# An antibody Fv against a DUF2249 domain

An asparagine on one of the target's helices sat where the two antibody chains met, contacted by both in the starting model. The target was a DUF2249 domain-containing protein from Ignavibacteriota, possibly just one domain of it. All structures and binding effects here were computed and would need confirming at the bench.

Target: MTFTAPEWVKENKTAFEYDAQLDLMKGIHPLNFVLSKMEELQSDEIFVLKTGFVPQPLIDKMNELGYQTFTEVVSTSLFHTYIKK

Starting Fv: VH: EVQLQESGPSLVKPSQTLSLTCSVTGDSSRSPIWSWIRKFPGNKLEYMGYIFNRGSATYHPSLKSRISITRDTSKNQYYLQLNSVTTEDTATYYCASFTGDVWGAGTTVTVSS VL: DIVLTQSPATLSVTPGDSVSLSCRASQSISDRLHWYQQKSHESPRLLIKYASELMSGIPSRFSGSGSGTDFTLSINSVETEDFGMYFCQQVAAEIYTFGGGTKLEIK

Predicted starting complex, target first:
């Protein structure tokens, strides 16, 4: 089941993009980098995370912090998760 | 600006529980993540763990069986509890922001009989 | 755990000297390394984040370089207020770790 993207996904400016696929293959933990960059993010900006799977543990942590998320299925092996404050 | 201050006992007996408080003042409106770090005699630093503002925590694996990090959001306070301490837990304890740009002054705890 | 090895353990210099402090990671951590300074009776102070990003308010004589496993903190023309301990920290793993430190002391 797929939800329609929230308006902020289209309206807000993307400030950071991070393709975590290579880092994950190297064993580098993407969550902590995303958390640090979110502290720099403005309220009208978006962080875009790119992964090869739905990053549900990261999504859960973002929601725990009160951030909003939306995950787009770009292809069977590519997902974009949009995050805002 | 955000300021951090640690408080708690300076002396704890072996086998007891060490309890410390980190008080956060200043602009706390951000969705912050707060860390506990300790420095042993001999200048060795250990990252103990961190807590999300809504209460879940992540701990160093070597401490997981006896550490607890919690929060009281109404008081803007974060707590470290370390059970079953030994003299090897003697250290200066710091709270810090997750990114490491803000640290408390530290509080020295001696574990001795 | 990712082990960080700092060298030298102690570095004795005269003010005005330029120095380099080394931090080596046991595995590649990309640019996920921070540098801290800690003077006697003070809290650690973040100097450099992500290998080379100088923090606001840190003098420009400090710089960081490196990626992967080998990292360097450089101090151009050491000043008397620079003496103290320097620690590297990896921020690549879920739980961060620190190097053993380098003591920068007056000769």

Numbering is sequential along each chain. Binder residues carry VH or VL, and unprefixed residues belong to the target. That asparagine, N32, lay near the hydrophobic F33 and L35, with the acidic D23, E39 and E40 also at the site. Each variant was built on the running best, which changed only when a variant improved on it.

## The VH loops around L35

With VH I33V (CDR-H1) and VH Y50I (CDR-H2) engineered in, the binder was predicted to be a far looser partner. VH I33 had packed against L35 and L65, and VH Y50 had hydrogen-bonded to N32. Valine is shorter and isoleucine lacks a hydroxyl, so either could have cost contact, but the variant gave no reliable pose to check.

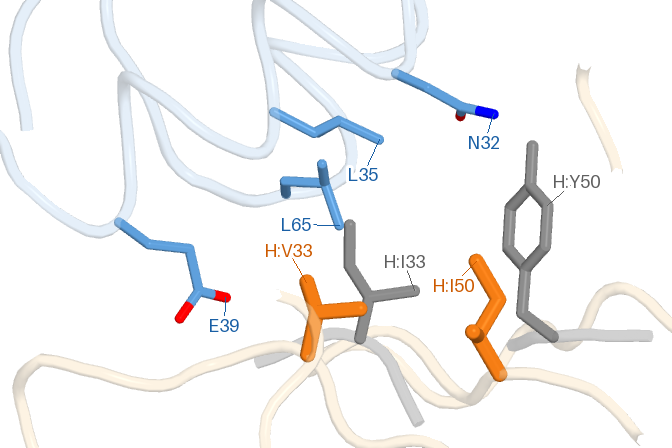
VH I33V and VH Y50I with N32, L35, E39 and L65, with old side chains in gray, new ones in orange and target residues in blue. These views use one predicted model apiece and draw its polar contacts as dashes; only those that persist from model to model count as bonds in the text.

The binder was altered by VH T99S in CDR-H3, and its predicted grip stayed about as it was. The threonine had rested against S36, whereas the serine hydrogen-bonded to E39 through its backbone. The exchange may have been roughly even, and the threonine stayed.

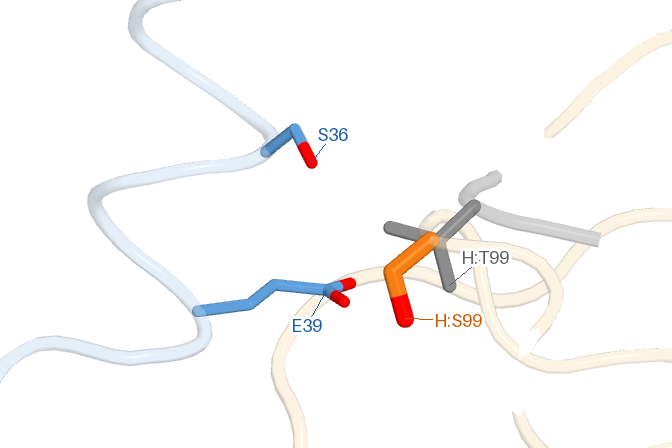
VH T99S with S36 and E39.

The binder with VH P32L (CDR-H1) and VL Y96F (CDR-L3) was a stronger predicted hit than the running best. The proline had only grazed L65, while the leucine lay against Y67, a suitable surface for a nonpolar side chain. VL F96 packed on N32 as the tyrosine had. The leucine contact was a plausible source of the gain, though this variant could not separate the substitutions. Both were carried forward.

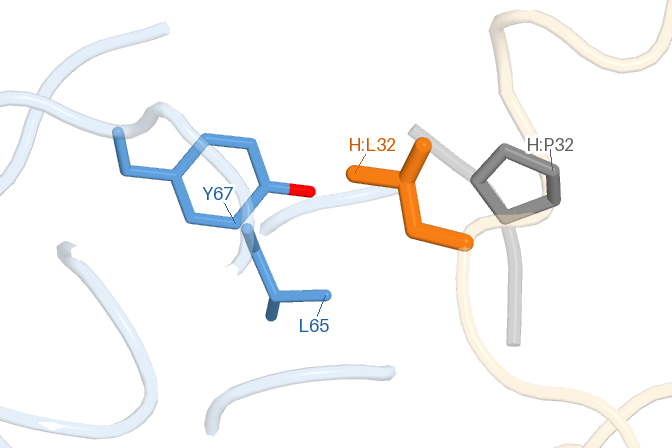
VH P32L with L65 and Y67.

## The VL loops near D23 and I28

Under VL I29Y (CDR-L1) with VL E94Y (CDR-L3), the modelled interaction was disfavoured. VL I29 had brushed I28, but its replacement found no lasting contact. VL Y94 traded a faint touch on H29 for a backbone hydrogen bond to N32, which needs no aromatic ring. CDR-H1 gained bonds to E39, Q42 and K85, while CDR-H2 lost contacts with K61 and E64. These mixed changes did not clearly explain the decline.

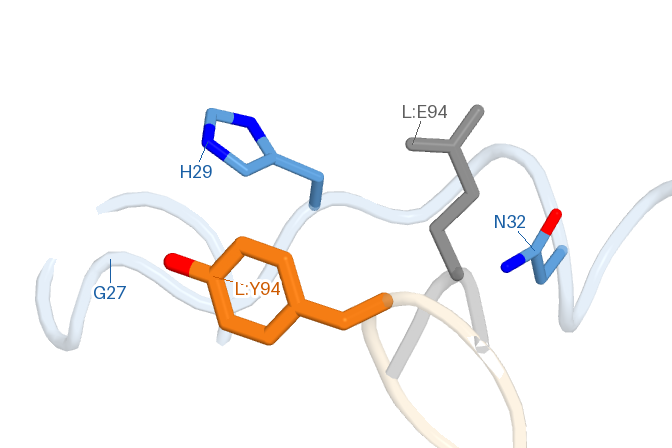
VL E94Y with G27, H29 and N32, the old binder laid onto the new pose.

Given VL R32Q in CDR-L1, the binder became a looser partner in the prediction. The arginine had formed a salt bridge with D23, hydrogen-bonded to Y18 and packed against F33. Glutamine kept only the packing, and VH S56 also lost its bonds to E64. A shorter, neutral side chain probably could not replace the arginine's reach and charge.

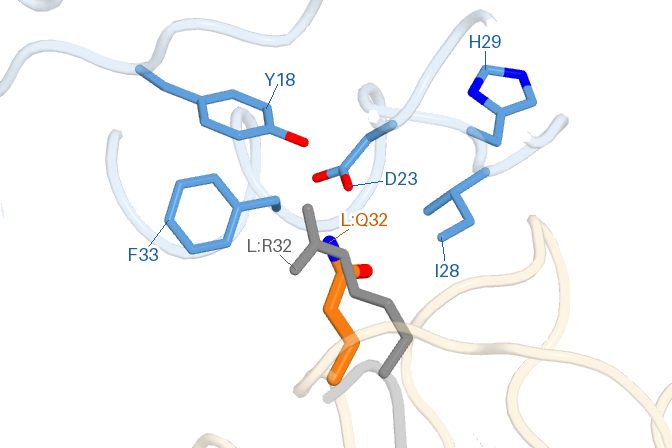
VL R32Q with Y18, D23 and F33.

VL R32V, together with VL V91Y in CDR-L3, loosened the computed grip. Valine gave up the bonds to D23 and Y18 and scarcely reached F33. VL Y91 made a backbone hydrogen bond to N32 in place of packing. The pose shifted, with CDR-H1 gaining contacts at E39 and K85 and CDR-H2 losing them at K61 and E64. The result fitted a need for the arginine, although the tyrosine may have contributed.

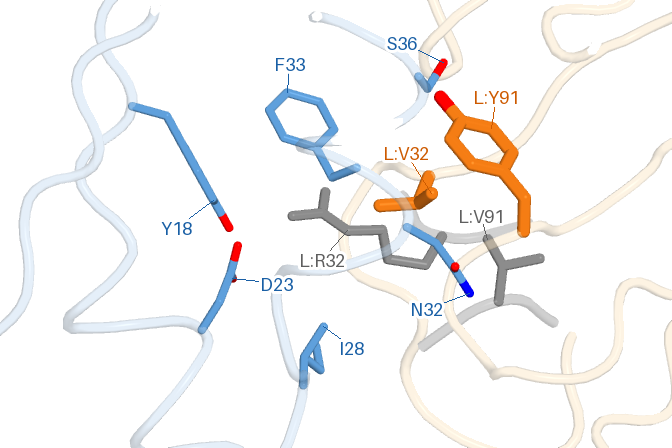
VL R32V and VL V91Y with Y18, D23, N32 and F33.

VL S30V, in CDR-L1, gave a weaker predicted hit than the running best. The serine had lightly touched D23 and I28, and the valine packed against I28. Elsewhere, VH L32 gained a backbone bond to E39 and VH S56 lost one to E64. Valine against isoleucine looks like a good match, so the contacts left this result unexplained.

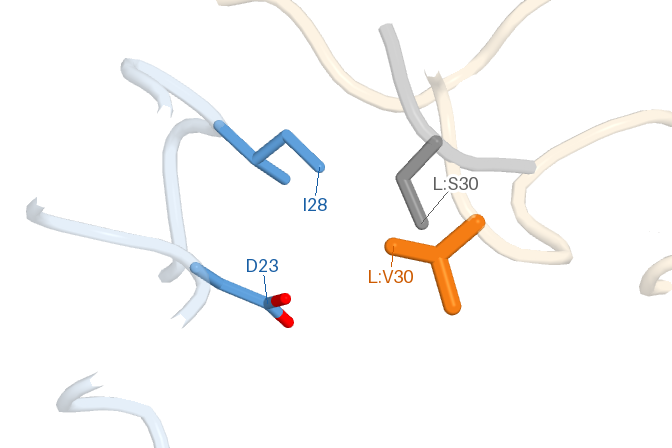
VL S30V with D23 and I28.

## The VH patch on L65 and Y67

Under VH L32E (CDR-H1) with VH F52D (CDR-H2), interaction was predicted to be strongly disfavoured. The leucine had covered Y67, and the phenylalanine had lain against K61, E64 and L65. No dependable pose emerged. Carboxylates are costly to bury and would have sat close to acidic E64, which may explain the loss, though neither substitution could be singled out.

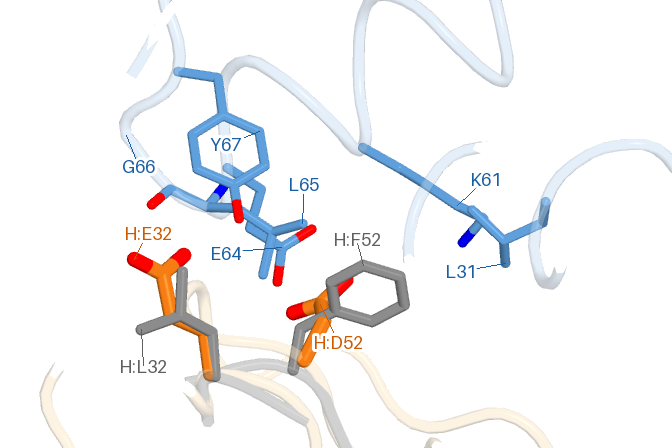
VH F52D and VH L32E with K61, E64, L65 and Y67, the variant laid onto the earlier design's pose.

## CDR-L3 beside N32

With VL V91T and VL A92P introduced, the target was expected to find the binder a tighter partner. VL T91 replaced packing on N32 with a backbone hydrogen bond to it. VL A92 had packed on I28 and bonded backbone to backbone with H29, whereas the proline only skimmed I28, H29 and N32. CDR-H1 gained contacts with E39 and K85 as CDR-H2 lost some with K61 and E64.

Much the same rearrangement had accompanied the weaker VL R32V and VL V91Y variant, so it did not account for the gain alone. Proline may have stiffened the loop usefully, but neither substitution was tested separately. Both entered the running best.

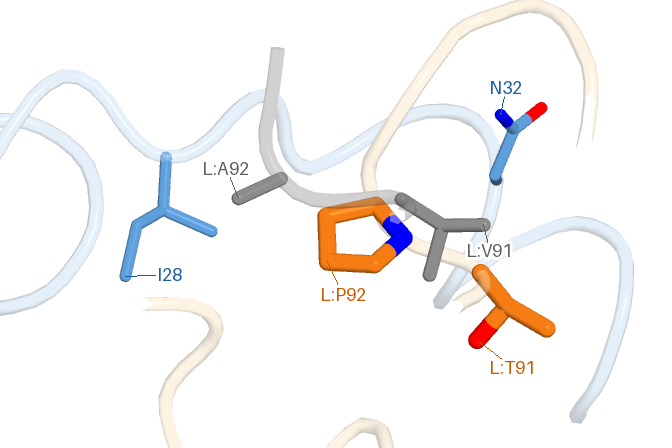
VL A92P and VL V91T with I28 and N32.

## The surface around E39, E40 and K85

The binder was altered by VH R30W (CDR-H1) and VH F98Y (CDR-H3), which greatly loosened its predicted grip. The arginine had packed on Q42 and bonded to K85 through its backbone, while the phenylalanine had nestled against L35, S36 and E39. The variant could not be placed with confidence. A bulky indole at a polar edge or an extra hydroxyl in a packed spot could have been responsible.

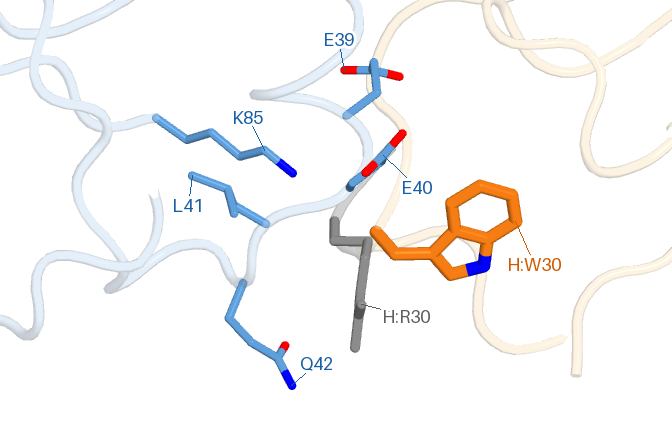
VH R30W with E39, Q42 and K85, the variant laid onto the earlier design's pose.

The binder with VH S31R in CDR-H1 was a stronger computed hit and became the running best. Like the serine, the arginine hardly touched E39. Its neighbour VH R30 gained a hydrogen bond to the E39 backbone, and VL T91 lost its bond to N32. The benefit may have been indirect, through loop positioning or general attraction to the acidic surface, since no new salt bridge appeared.

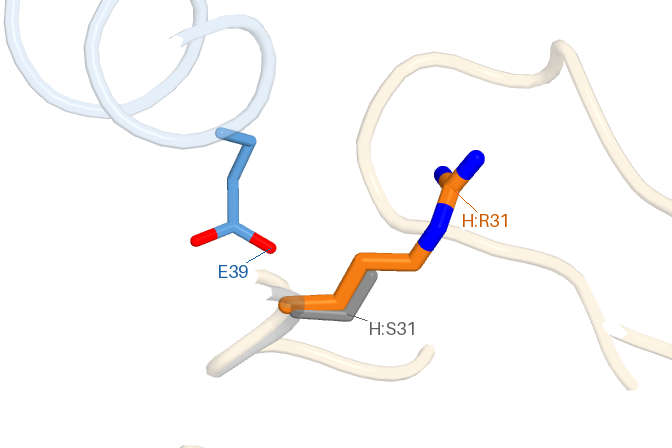
VH S31R with E39.

Under VH I33H, also in CDR-H1, the predicted interaction was heavily disfavoured. The isoleucine had packed against L35 and E39, with a backbone bond to the latter. Histidine kept that bond and the L35 contact but swapped packing on E39 for a side-chain hydrogen bond, and VH R30 came off Q42. The flat, polar ring probably fitted less well, an added bond being poor compensation for isoleucine's shape.

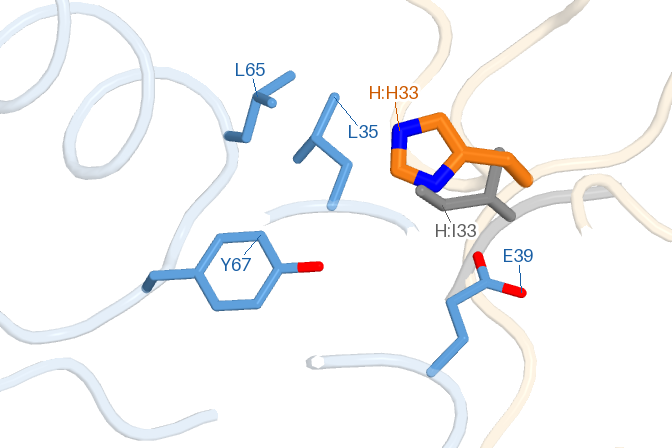
VH I33H with L35, E39, L65 and Y67.

With VH L32D engineered into the same loop, the binder was a looser partner in the model. The leucine had packed against Y67 and K85. Aspartate retained the backbone bond to E39 and hydrogen-bonded to Y67, but brought its negative charge close to E39. VH R54 gained contacts with L65 and VH T99 with E39, while VH R30 left Q42. Repulsion and lost nonpolar packing likely outweighed the gains.

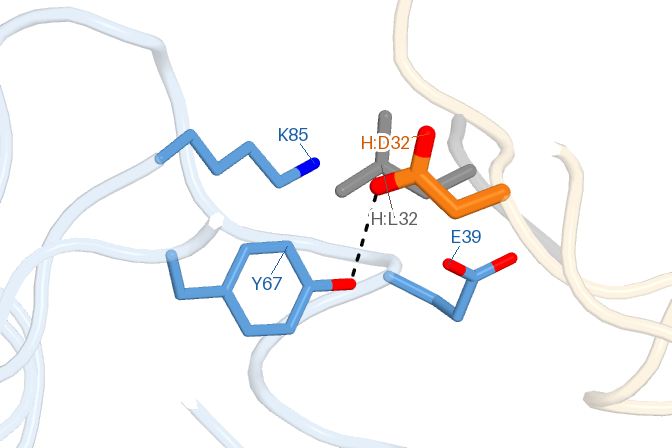
VH L32D with E39, Y67 and K85.

VH R31K (CDR-H1) with VL T91S (CDR-L3) sharply loosened the modelled grip. Both old residues had made only marginal contact. The lysine now formed a salt bridge with E39 and the serine a backbone bond to N32, but VH I33 and VH F98 stopped packing on E39. That packing may have been worth more than the new polar contacts, though the cause could not be assigned to either substitution.

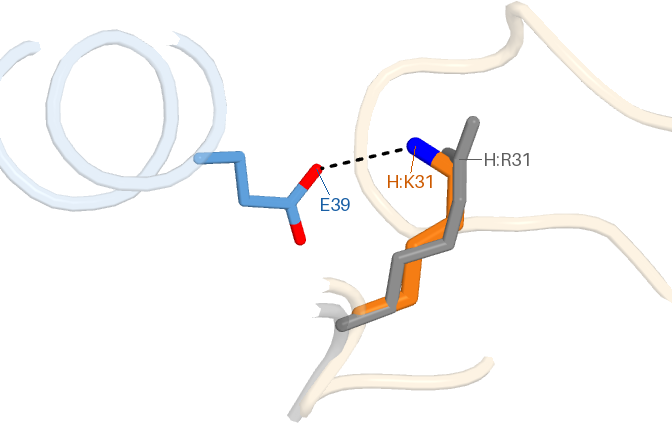
VH R31K with E39, the old binder laid onto the new pose.

The binder with VL K49Y, a framework substitution, was a far weaker predicted hit than the running best. The lysine had formed a salt bridge with E40, which neutral tyrosine cannot do. The variant had no trustworthy pose, but this charge pair appeared to be an important anchor despite lying outside the CDRs.

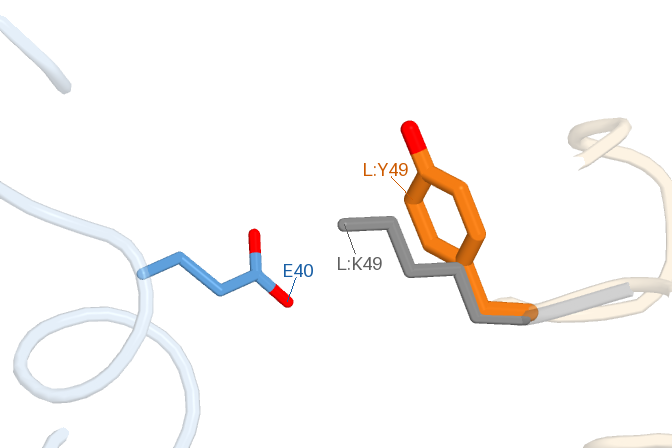
VL K49Y with E40, the variant laid onto the earlier design's pose.

Under VH R30E (CDR-H1) with VL F96H (CDR-L3), predicted interaction was essentially unaffected, and neither was kept. Glutamate lost the arginine's bond to the E39 backbone but retained the Q42 and K85 contacts, adding a salt bridge with K85 and packing and hydrogen bonds at S43. Histidine barely reached N32, where phenylalanine had packed. VL P92 gained a backbone bond to N32, and VL R32 lost its bond to Y18. Gains and losses may have cancelled.

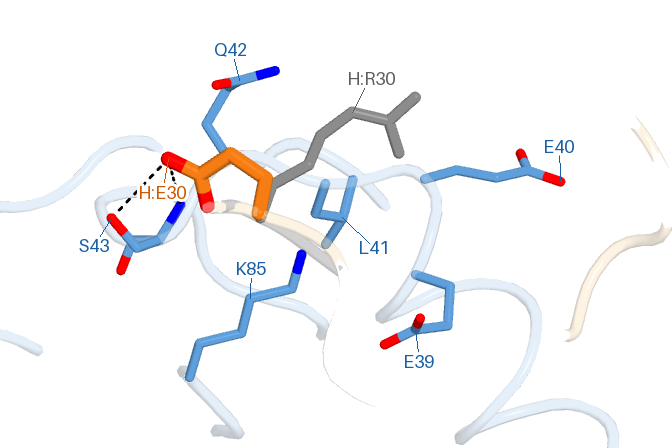
VH R30E with E39, Q42, S43 and K85.

With VH L32P restoring the original CDR-H1 residue, the binder was predicted to be a much looser partner. Proline packed on E39 but, having no backbone NH, could not donate a hydrogen bond to it as leucine did. The packing on Y67 and K85 also went, as did VH R30's hold on E39, Q42 and K85. CDR-H2 regained contacts at K61 and E64, and VH T99 met E39. In this background, leucine appeared to secure the loop through both backbone and side chain.

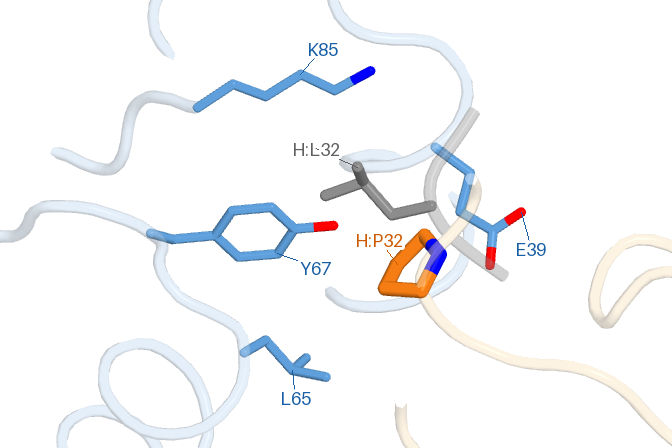
VH L32P with E39, L65, Y67 and K85.

## The resulting interface

The best design carried VH S31R, VH P32L, VL V91T, VL A92P and VL Y96F. It was predicted to bind far better than the starting Fv, with a confidently modelled interface.

Best design: VH: EVQLQESGPSLVKPSQTLSLTCSVTGDSSRRLIWSWIRKFPGNKLEYMGYIFNRGSATYHPSLKSRISITRDTSKNQYYLQLNSVTTEDTATYYCASFTGDVWGAGTTVTVSS VL: DIVLTQSPATLSVTPGDSVSLSCRASQSISDRLHWYQQKSHESPRLLIKYASELMSGIPSRFSGSGSGTDFTLSINSVETEDFGMYFCQQTPAEIFTFGGGTKLEIK

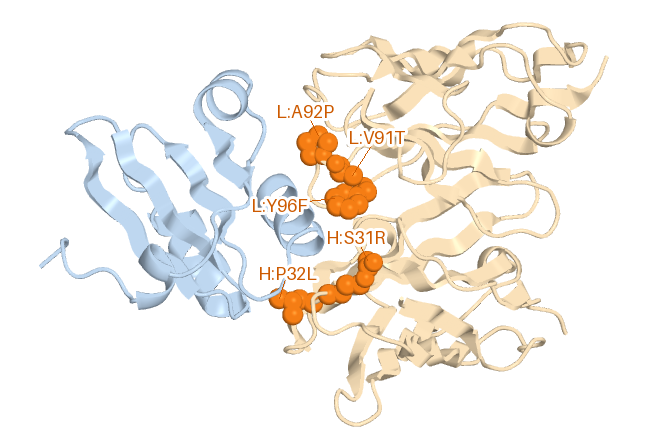
The whole final complex, with the target in pale blue, the binder in pale orange and side chains that differ from the start as orange spheres.

## What the target wants from a binder

The predictions favoured a nonpolar core around L35, L65 and Y67. Single substitutions supported leucine at VH 32 and isoleucine at VH 33, each also bonding to E39 through its backbone. Phenylalanines at VH 52 and VH 98 completed the patch, though they were only changed in pairs with other residues.

Around that core, the models favoured long, positive side chains facing the target's acids: VL R32 at D23 and VL K49 at E40. Arginine also outperformed serine at VH 31, with little direct contact. N32 was met by the VL A93 backbone and the VL F96 ring, in a loop that benefited from VL T91 and VL P92 together. VH 99 tolerated serine, and VH 30 accepted glutamate, at least alongside VL F96H.

The predictions argued against removing the VL charges, placing an acid or proline at VH 32, or putting a polar ring at VH 33. New hydrogen bonds or salt bridges that came at the expense of core packing did not improve modelled binding.